Target, a DUF4279 domain-containing protein from Pseudomonadota: MAVIGRTKATLRVSGDDLLPEDITNSLGGFPTHAQMRGEEIKTPSGKARVAKFGMWRLSATEQEPGDLDYQVSEILDQLTNNLDAWQELADNYKIDLYCGIFMESDMEGISLSPESLQKLGERNILLDLDIYGPDEAD

Starting nanobody (VHH): EVQLVESGGGLVQPGRSLTLSCAASGSTIDWKTSGWYRQAPGKQRELVAAINKYGATYADSVKGRFTISRDNAKNSIYLQMNSLRPEDTALYYCARVYAGEEPKIYWGQGTQVTVSS

Predicted complex (target, then binder):
Amino acid sequence: MAVIGRTKATLRVSGDDLLPEDITNSLGGFPTHAQMRGEEIKTPSGKARVAKFGMWRLSATEQEPGDLDYQVSEILDQLTNNLDAWQELADNYKIDLYCGIFMESDMEGISLSPESLQKLGERNILLDLDIYGPDEAD
Amino acid sequence: EVQLVESGGGLVQPGRSLTLSCAASGSTIDWKTSGWYRQAPGKQRELVAAINKYGATYADSVKGRFTISRDNAKNSIYLQMNSLRPEDTALYYCARVYAGEEPKIYWGQGTQVTVSS
Repeated sequence: MAVIGRTKATLRVSGDDLLPEDITNSLGGFPTHAQMRGEEIKTPSGKARVAKFGMWRLSATEQEPGDLDYQVSEILDQLTNNLDAWQELADNYKIDLYCGIFMESDMEGISLSPESLQKLGERNILLDLDIYGPDEAD
Repeated sequence: EVQLVESGGGLVQPGRSLTLSCAASGSTIDWKTSGWYRQAPGKQRELVAAINKYGATYADSVKGRFTISRDNAKNSIYLQMNSLRPEDTALYYCARVYAGEEPKIYWGQGTQVTVSS
């Protein structure tokens, strides 16, 4: 498959009463962003909002050209490989890998290796793809 | 037993700079991720910056002003804090992680940073 223009990947753990420090302790990794329900958060525009749920996010380095396998490895290498810990989190929280896929041309494809797919699946991580065509705003 | 010892805090005027250091004592451990947290009175502890083999990440409130770095030979991490503001006033904690089957997070005792006119 042709290599896609660029990719972003963010592991997200979410739940109404999620305490980010609990997720950090369970997974053994620091989030790039986190919030608790009720927390005031400043947006990039400078406006404040109140978080409606807890969230723990770990973003991989953006890849250009795109490389989701590298990003899966980058994220998961930082975290526990104890599958019981992942199952316990999945029993209490939603876990997904949010991927932004930015095409440079009309005919591009992207691949995920069997190894990456296995790692995501055995950790109960939902793969969520947001695909942008060429010339669209990010 | 591994201990993390922070240093470099103090009282400074707004707009000035400080460099925080965190040295790990004891046996060398293969750290996966290291970072700095801060806690202002009456607030929750928040992540300021983190670094791993893939690079560094920062809280939005400090991007462009703070820089985390790592010296593996000295088993140390640093936080360069520029353009300090009164809202940066907090107790700053070093945290370092050994991640594997049983992840372990080590915390320092904290170093106070006070930004005041």

The site combined exposed loops with two helical stretches. Target F30, in a loop, was surrounded by binder T33, Y37, A50, A95 and V97, numbered sequentially along the chain rather than by an antibody scheme. CDR2 met the target helix bearing E74, D77 and Q78, while CDR3 reached target T24, N25, G28, T80 and N82. The framework added contacts with target P31 and M36 and a salt bridge from its R45 to target E21. All structures and effects on binding were computed rather than measured, and they may be mistaken.

Trial 1 made the replacement E101W in CDR3, and predicted affinity stayed about level. The glutamate had formed a backbone hydrogen bond with target N82. The tryptophan formed one with target T80 instead and lay against N81 and N82, while binder I105 picked up contact with target F30. The added contacts brought no evident benefit, so the starting design remained the parent, the best design so far and the basis for the next trial.

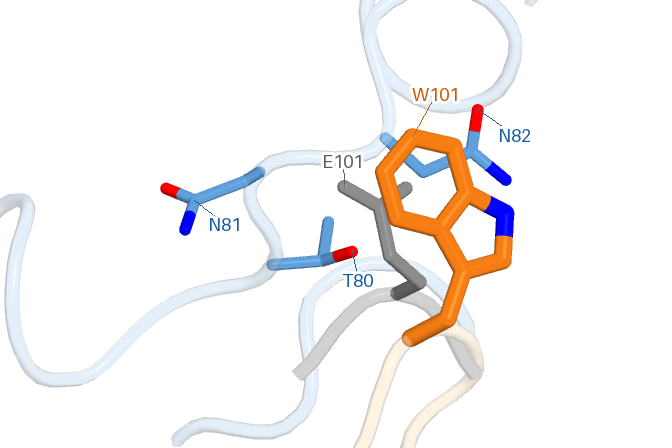
E101W is shown beside target T80, N81 and N82, with the old side chain in gray, the new one in orange and the target residues in blue. Each close-up shows one of several predicted models, with close polar atoms joined by dashes; the description keeps to bonds found in a majority of the models.

In trial 2, Y54N in CDR2 gave what was expected to be a much weaker binder. The tyrosine had rested on target E74 and hydrogen-bonded to D77, whereas the variant could not be placed reliably on the target. Asparagine can also form hydrogen bonds, but it probably lacked the reach and broad surface that let the ring do both jobs.

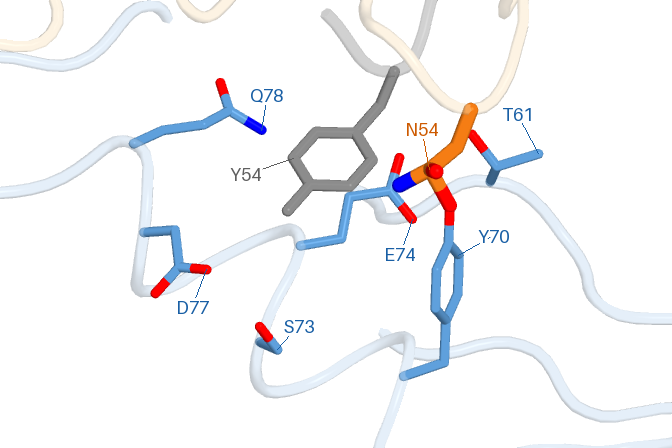
Y54N with target Y70, E74, D77 and Q78.

Trial 3, I105V in CDR3, left predicted affinity essentially unchanged. Isoleucine had packed against target T24 and N25, and valine, one carbon smaller, only grazed those residues and F30. Close packing here appeared to matter little, and the parent was kept.

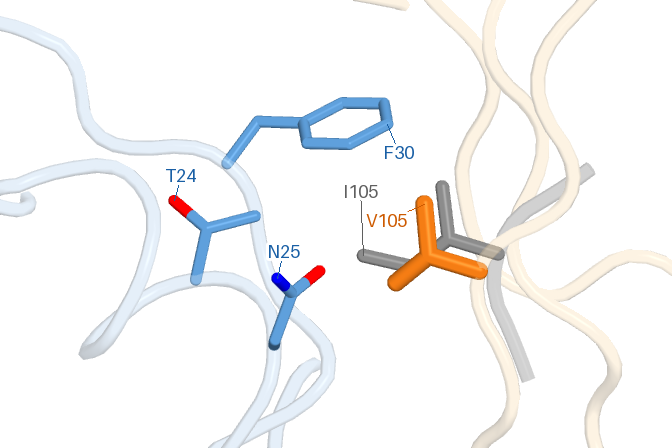
I105V near target T24, N25 and F30.

With A95W at the base of CDR3 in trial 4, predicted affinity decreased sharply. The alanine's methyl group had sat directly against target F30, and no dependable binding mode emerged with tryptophan. A large double ring probably could not fit among the binder residues already gathered around that phenylalanine.

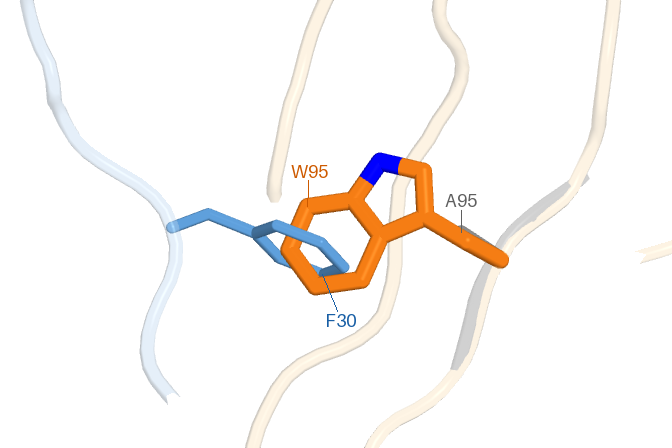
A95W beside target F30, with the variant laid onto the earlier design's pose.

Trial 5 tested Y54G, and the variant was expected to be a far weaker binder. Glycine left no side chain to cover target E74 or bond with D77, and the arrangement of the complex became uncertain. Since glycine could hardly crowd the helix, the likely cost was the loss of the tyrosine's interactions, perhaps along with a more flexible CDR2.

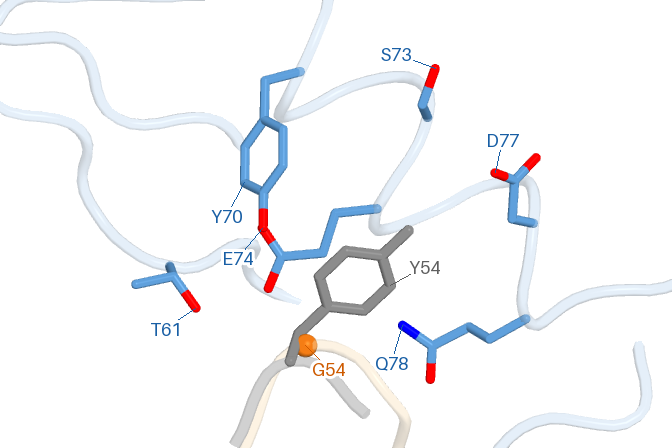
Y54G facing target Y70, E74, D77 and Q78.

E102V, the CDR3 replacement in trial 6, made no appreciable difference to predicted affinity. Neither residue held a steady contact with the target, which may explain why exchanging a charge for a hydrophobic branch mattered so little. Binder Y54 gained packing against target D77, but the replacement was not carried forward.

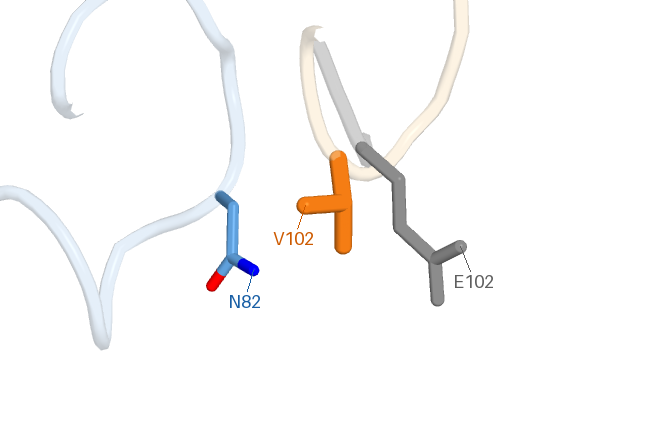
E102V shown with target N82.

Trial 7 introduced V97H in CDR3 and brought a large decrease in predicted affinity. Valine had lain against target G28 and F30, while the histidine variant found no convincing position on the target. Its larger, more polar ring was probably hard to accommodate so close to the target loop.

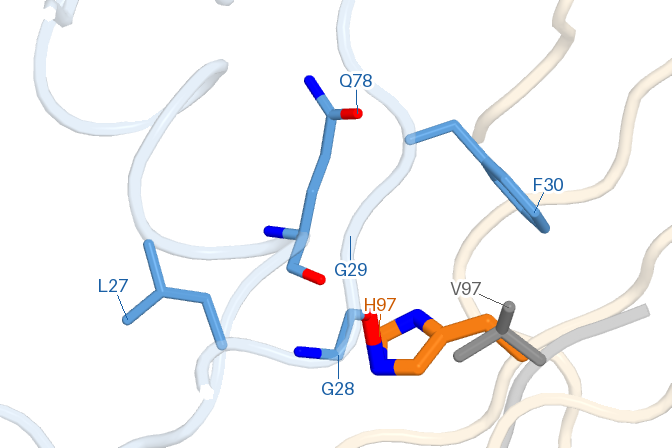
V97H among target L27, G28, G29, F30 and Q78.

Trial 8 paired A50D in CDR2 with P103T in CDR3, and the result was expected to be a weaker binder. In the parent, A50 had touched target F30 and P103 had touched target G28 and T80, but the variant's placement was too uncertain to compare. Aspartate may have put a charge against the aromatic ring, or losing proline may have loosened CDR3. Neither replacement was tested alone, so the cost could not be assigned.

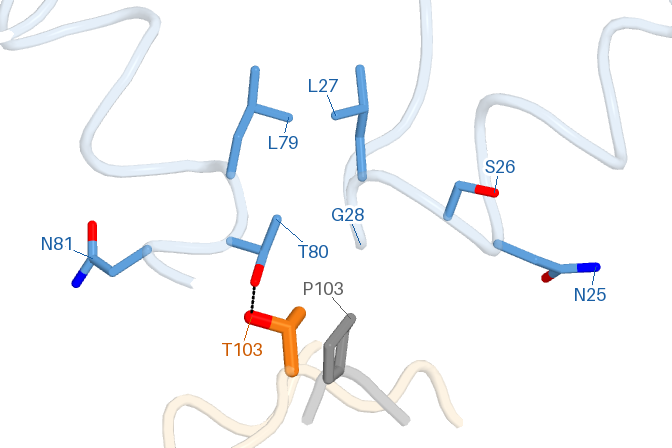
P103T near target S26, G28, L79 and T80.

Predicted affinity decreased steeply with Y54R in trial 9. The parent's ring had contacted target E74 and D77, both acidic, yet the positively charged replacement yielded no trustworthy model of the complex. Complementary charge was apparently no substitute for the shape and packing of tyrosine.

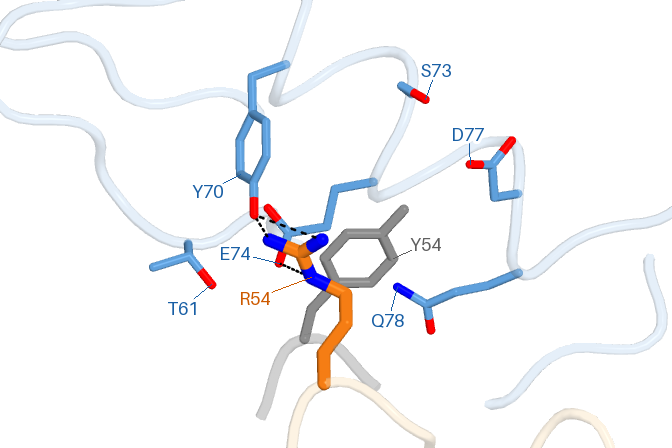
Y54R with target Y70, S73, E74, D77 and Q78.

Trial 10 combined N52D and Y54N in CDR2, giving a design expected to be a much weaker binder. Binder N52 had packed against target Q78 and hydrogen-bonded to it, next to the tyrosine's contacts with target E74 and D77. No reliable pose showed what became of these. An aspartate might be repelled by this acidic helix, but Y54N alone had already been very costly, so the trial said little about N52D.

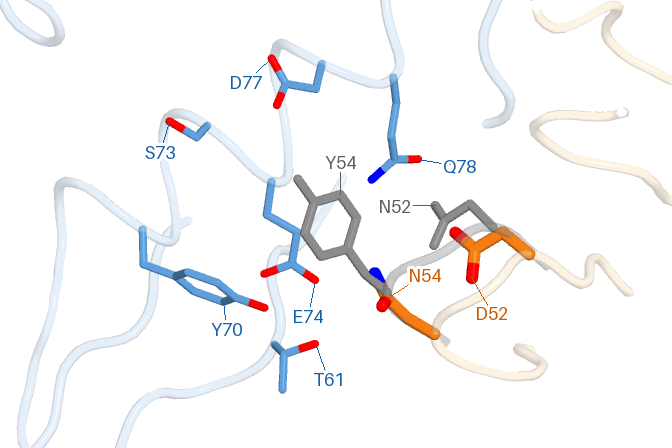
N52D and Y54N alongside target Y70, E74, D77 and Q78.

In trial 11, the replacement was N52S, and predicted affinity increased. Serine only brushed target Q78, giving up the asparagine's hydrogen bond and closer packing, so the contacts did not explain the gain. One possibility was that a smaller polar residue let CDR2 settle more comfortably against the helix. The N52S design became the parent.

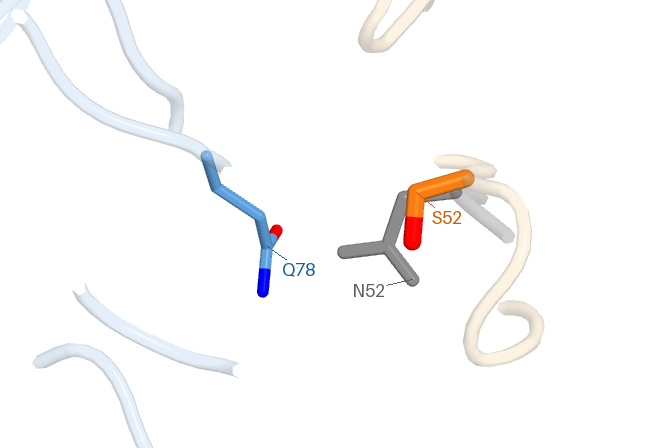
N52S next to target Q78.

Trial 12 placed Y54I on that parent, and predicted affinity decreased. Isoleucine preserved the packing against target E74 and Q78 but lost the hydrogen bond to D77. Hydrogen bonds gained elsewhere, between binder S52 and target Q78 and through the backbone between binder E101 and target N82, did not compensate. Hydrophobic bulk seemed to supply only part of what tyrosine offered, and Y54 stayed.

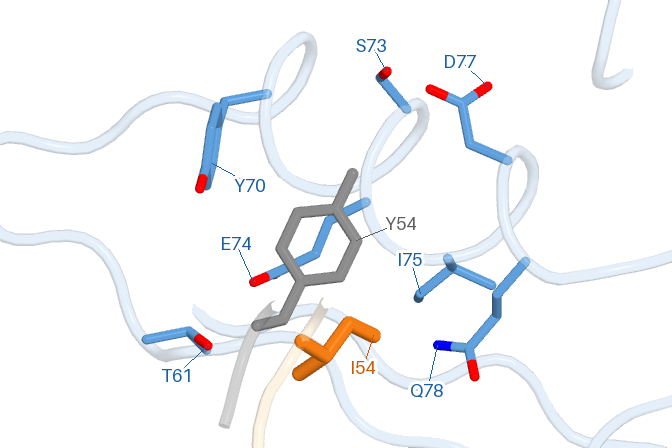
Y54I against target Y70, E74, D77 and Q78.

Trial 13 made V97G, and this variant was expected to be a much stronger binder. Glycine kept only a faint touch on target G28 and F30, where valine had packed, but several contacts formed elsewhere. Binder K32 traded its contact with target Q78 for a salt bridge to D77, binder A99 met target L79, and binder G100 regained the backbone hydrogen bond to target T80 seen in the starting design. Removing the side chain may have relieved crowding or freed the CDR3 backbone, letting the surrounding loops fit better. V97G joined N52S in the parent.

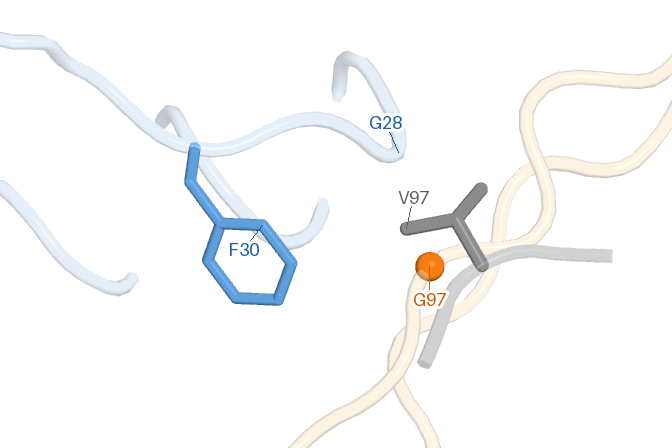
V97G beside target G28 and F30.

G97R followed in trial 14, with a large decrease in predicted affinity. Where glycine had just skimmed target G28 and F30, arginine introduced a long, charged side chain, and the binder no longer had a well-defined placement. Together with the histidine and valine results, this suggested that the position had very little room to spare.

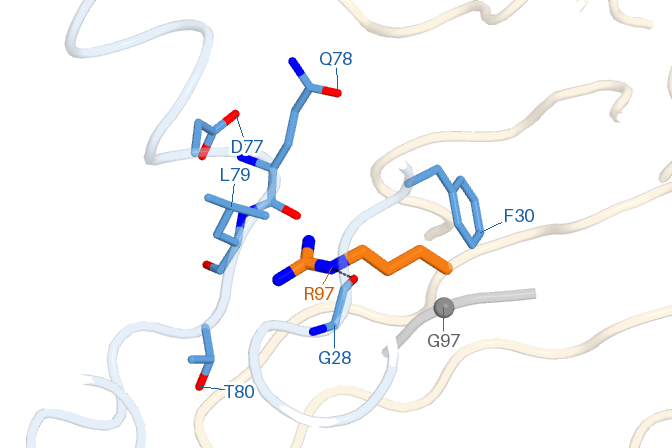
G97R among target G28, F30, D77, Q78, L79 and T80.

Trial 15 tested K53R in CDR2, and predicted affinity held about steady. Lysine had formed a salt bridge with target D77, while arginine made only marginal contact with it. That bridge seemed dispensable, perhaps because the positive charge remained nearby and binder K32 also paired with the same aspartate. The parent retained K53.

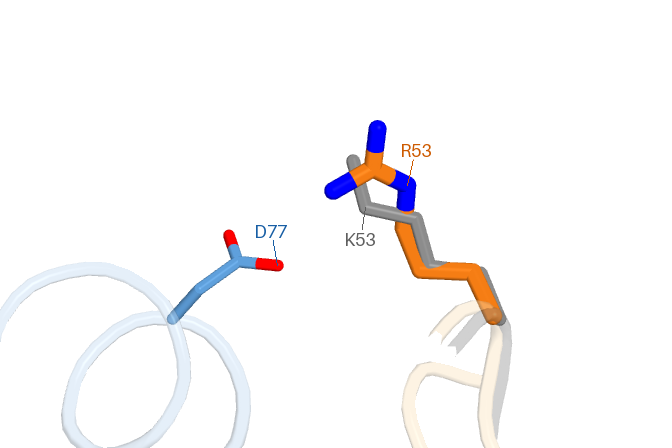
K53R near target D77.

Trial 16 made two replacements in CDR1, K32R and T33S, and the design was expected to be a stronger binder. Arginine kept the salt bridge to target D77, added a hydrogen bond to that residue's backbone and lay against Q78. Serine maintained the threonine's contact with target F30 but not the one with Q78. Arginine's broad guanidinium group can engage several acceptors at once, which offered a plausible explanation, although the smaller serine might also have made room. Their effects were not separated, and both passed into the parent.

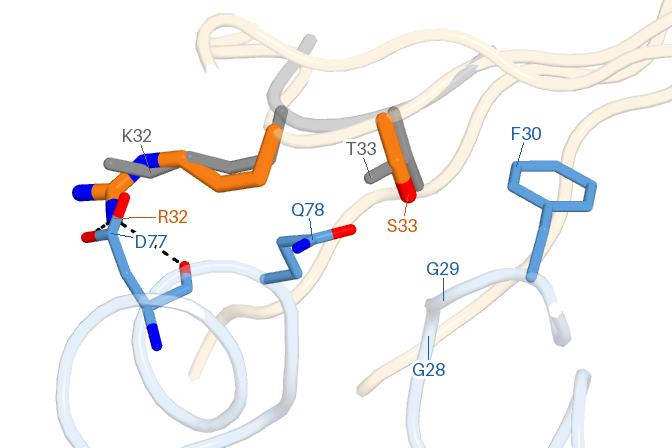
K32R and T33S with target G28, G29, F30, D77 and Q78.

Trial 17 repeated Y54R on the updated parent, and predicted affinity decreased greatly. Tyrosine had spread across target Y70, E74, D77 and Q78 while hydrogen-bonding to D77. Arginine hydrogen-bonded to target Y70 and packed only against Y70 and E74, and binder R32 lost its salt bridge to target D77. The replacement thus seemed to disturb the wider hold on that aspartate, and it was not kept.

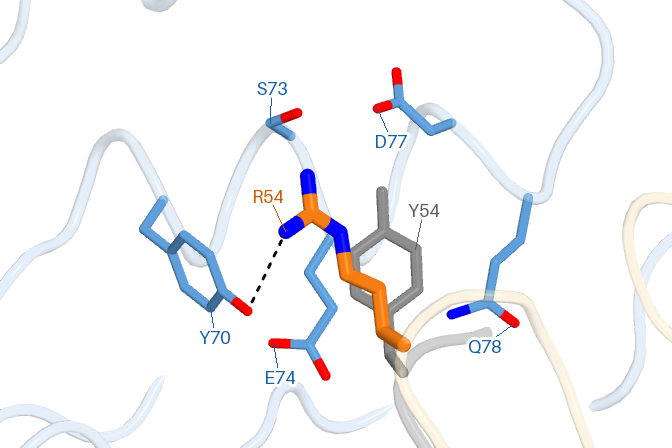
Y54R beside target Y70, S73, E74, D77 and Q78.

The best design was that of trial 16, which carried K32R, T33S, N52S and V97G and was expected to be a much stronger binder than the start. Its interface was modelled with confidence.

Its sequence: EVQLVESGGGLVQPGRSLTLSCAASGSTIDWRSSGWYRQAPGKQRELVAAISKYGATYADSVKGRFTISRDNAKNSIYLQMNSLRPEDTALYYCARGYAGEEPKIYWGQGTQVTVSS

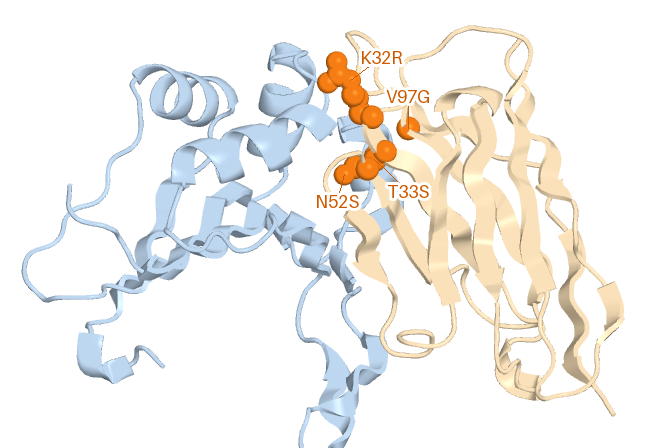
The whole final complex, with the target in pale blue, the binder in pale orange and the side chains that differ from the start as orange spheres.

Overall, the predictions favored a binder that enclosed target F30 without crowding it. Binder S33, Y37, L47, A95 and I105 lined that ring in the best design, and glycine was preferred at binder position 97. Along the target helix from Y70 to Q78, they favored tyrosine at binder position 54, apparently for its combination of a flat ring and a hydrogen bond to target D77. They also favored a small serine at binder position 52, and arginine at 32 together with serine at 33. Backbone hydrogen bonds from CDR3 to target T80 and N82, and the salt bridge from binder R45 to target E21, rounded out the interface, though their contributions were not isolated.

Binder positions 53, 101, 102 and 105 each tolerated the one replacement tried, without a gain. The predictions argued against bulky side chains at binder positions 95 and 97, against the A50D and P103T pair, and against giving up Y54, even for a positive charge facing the acidic helix.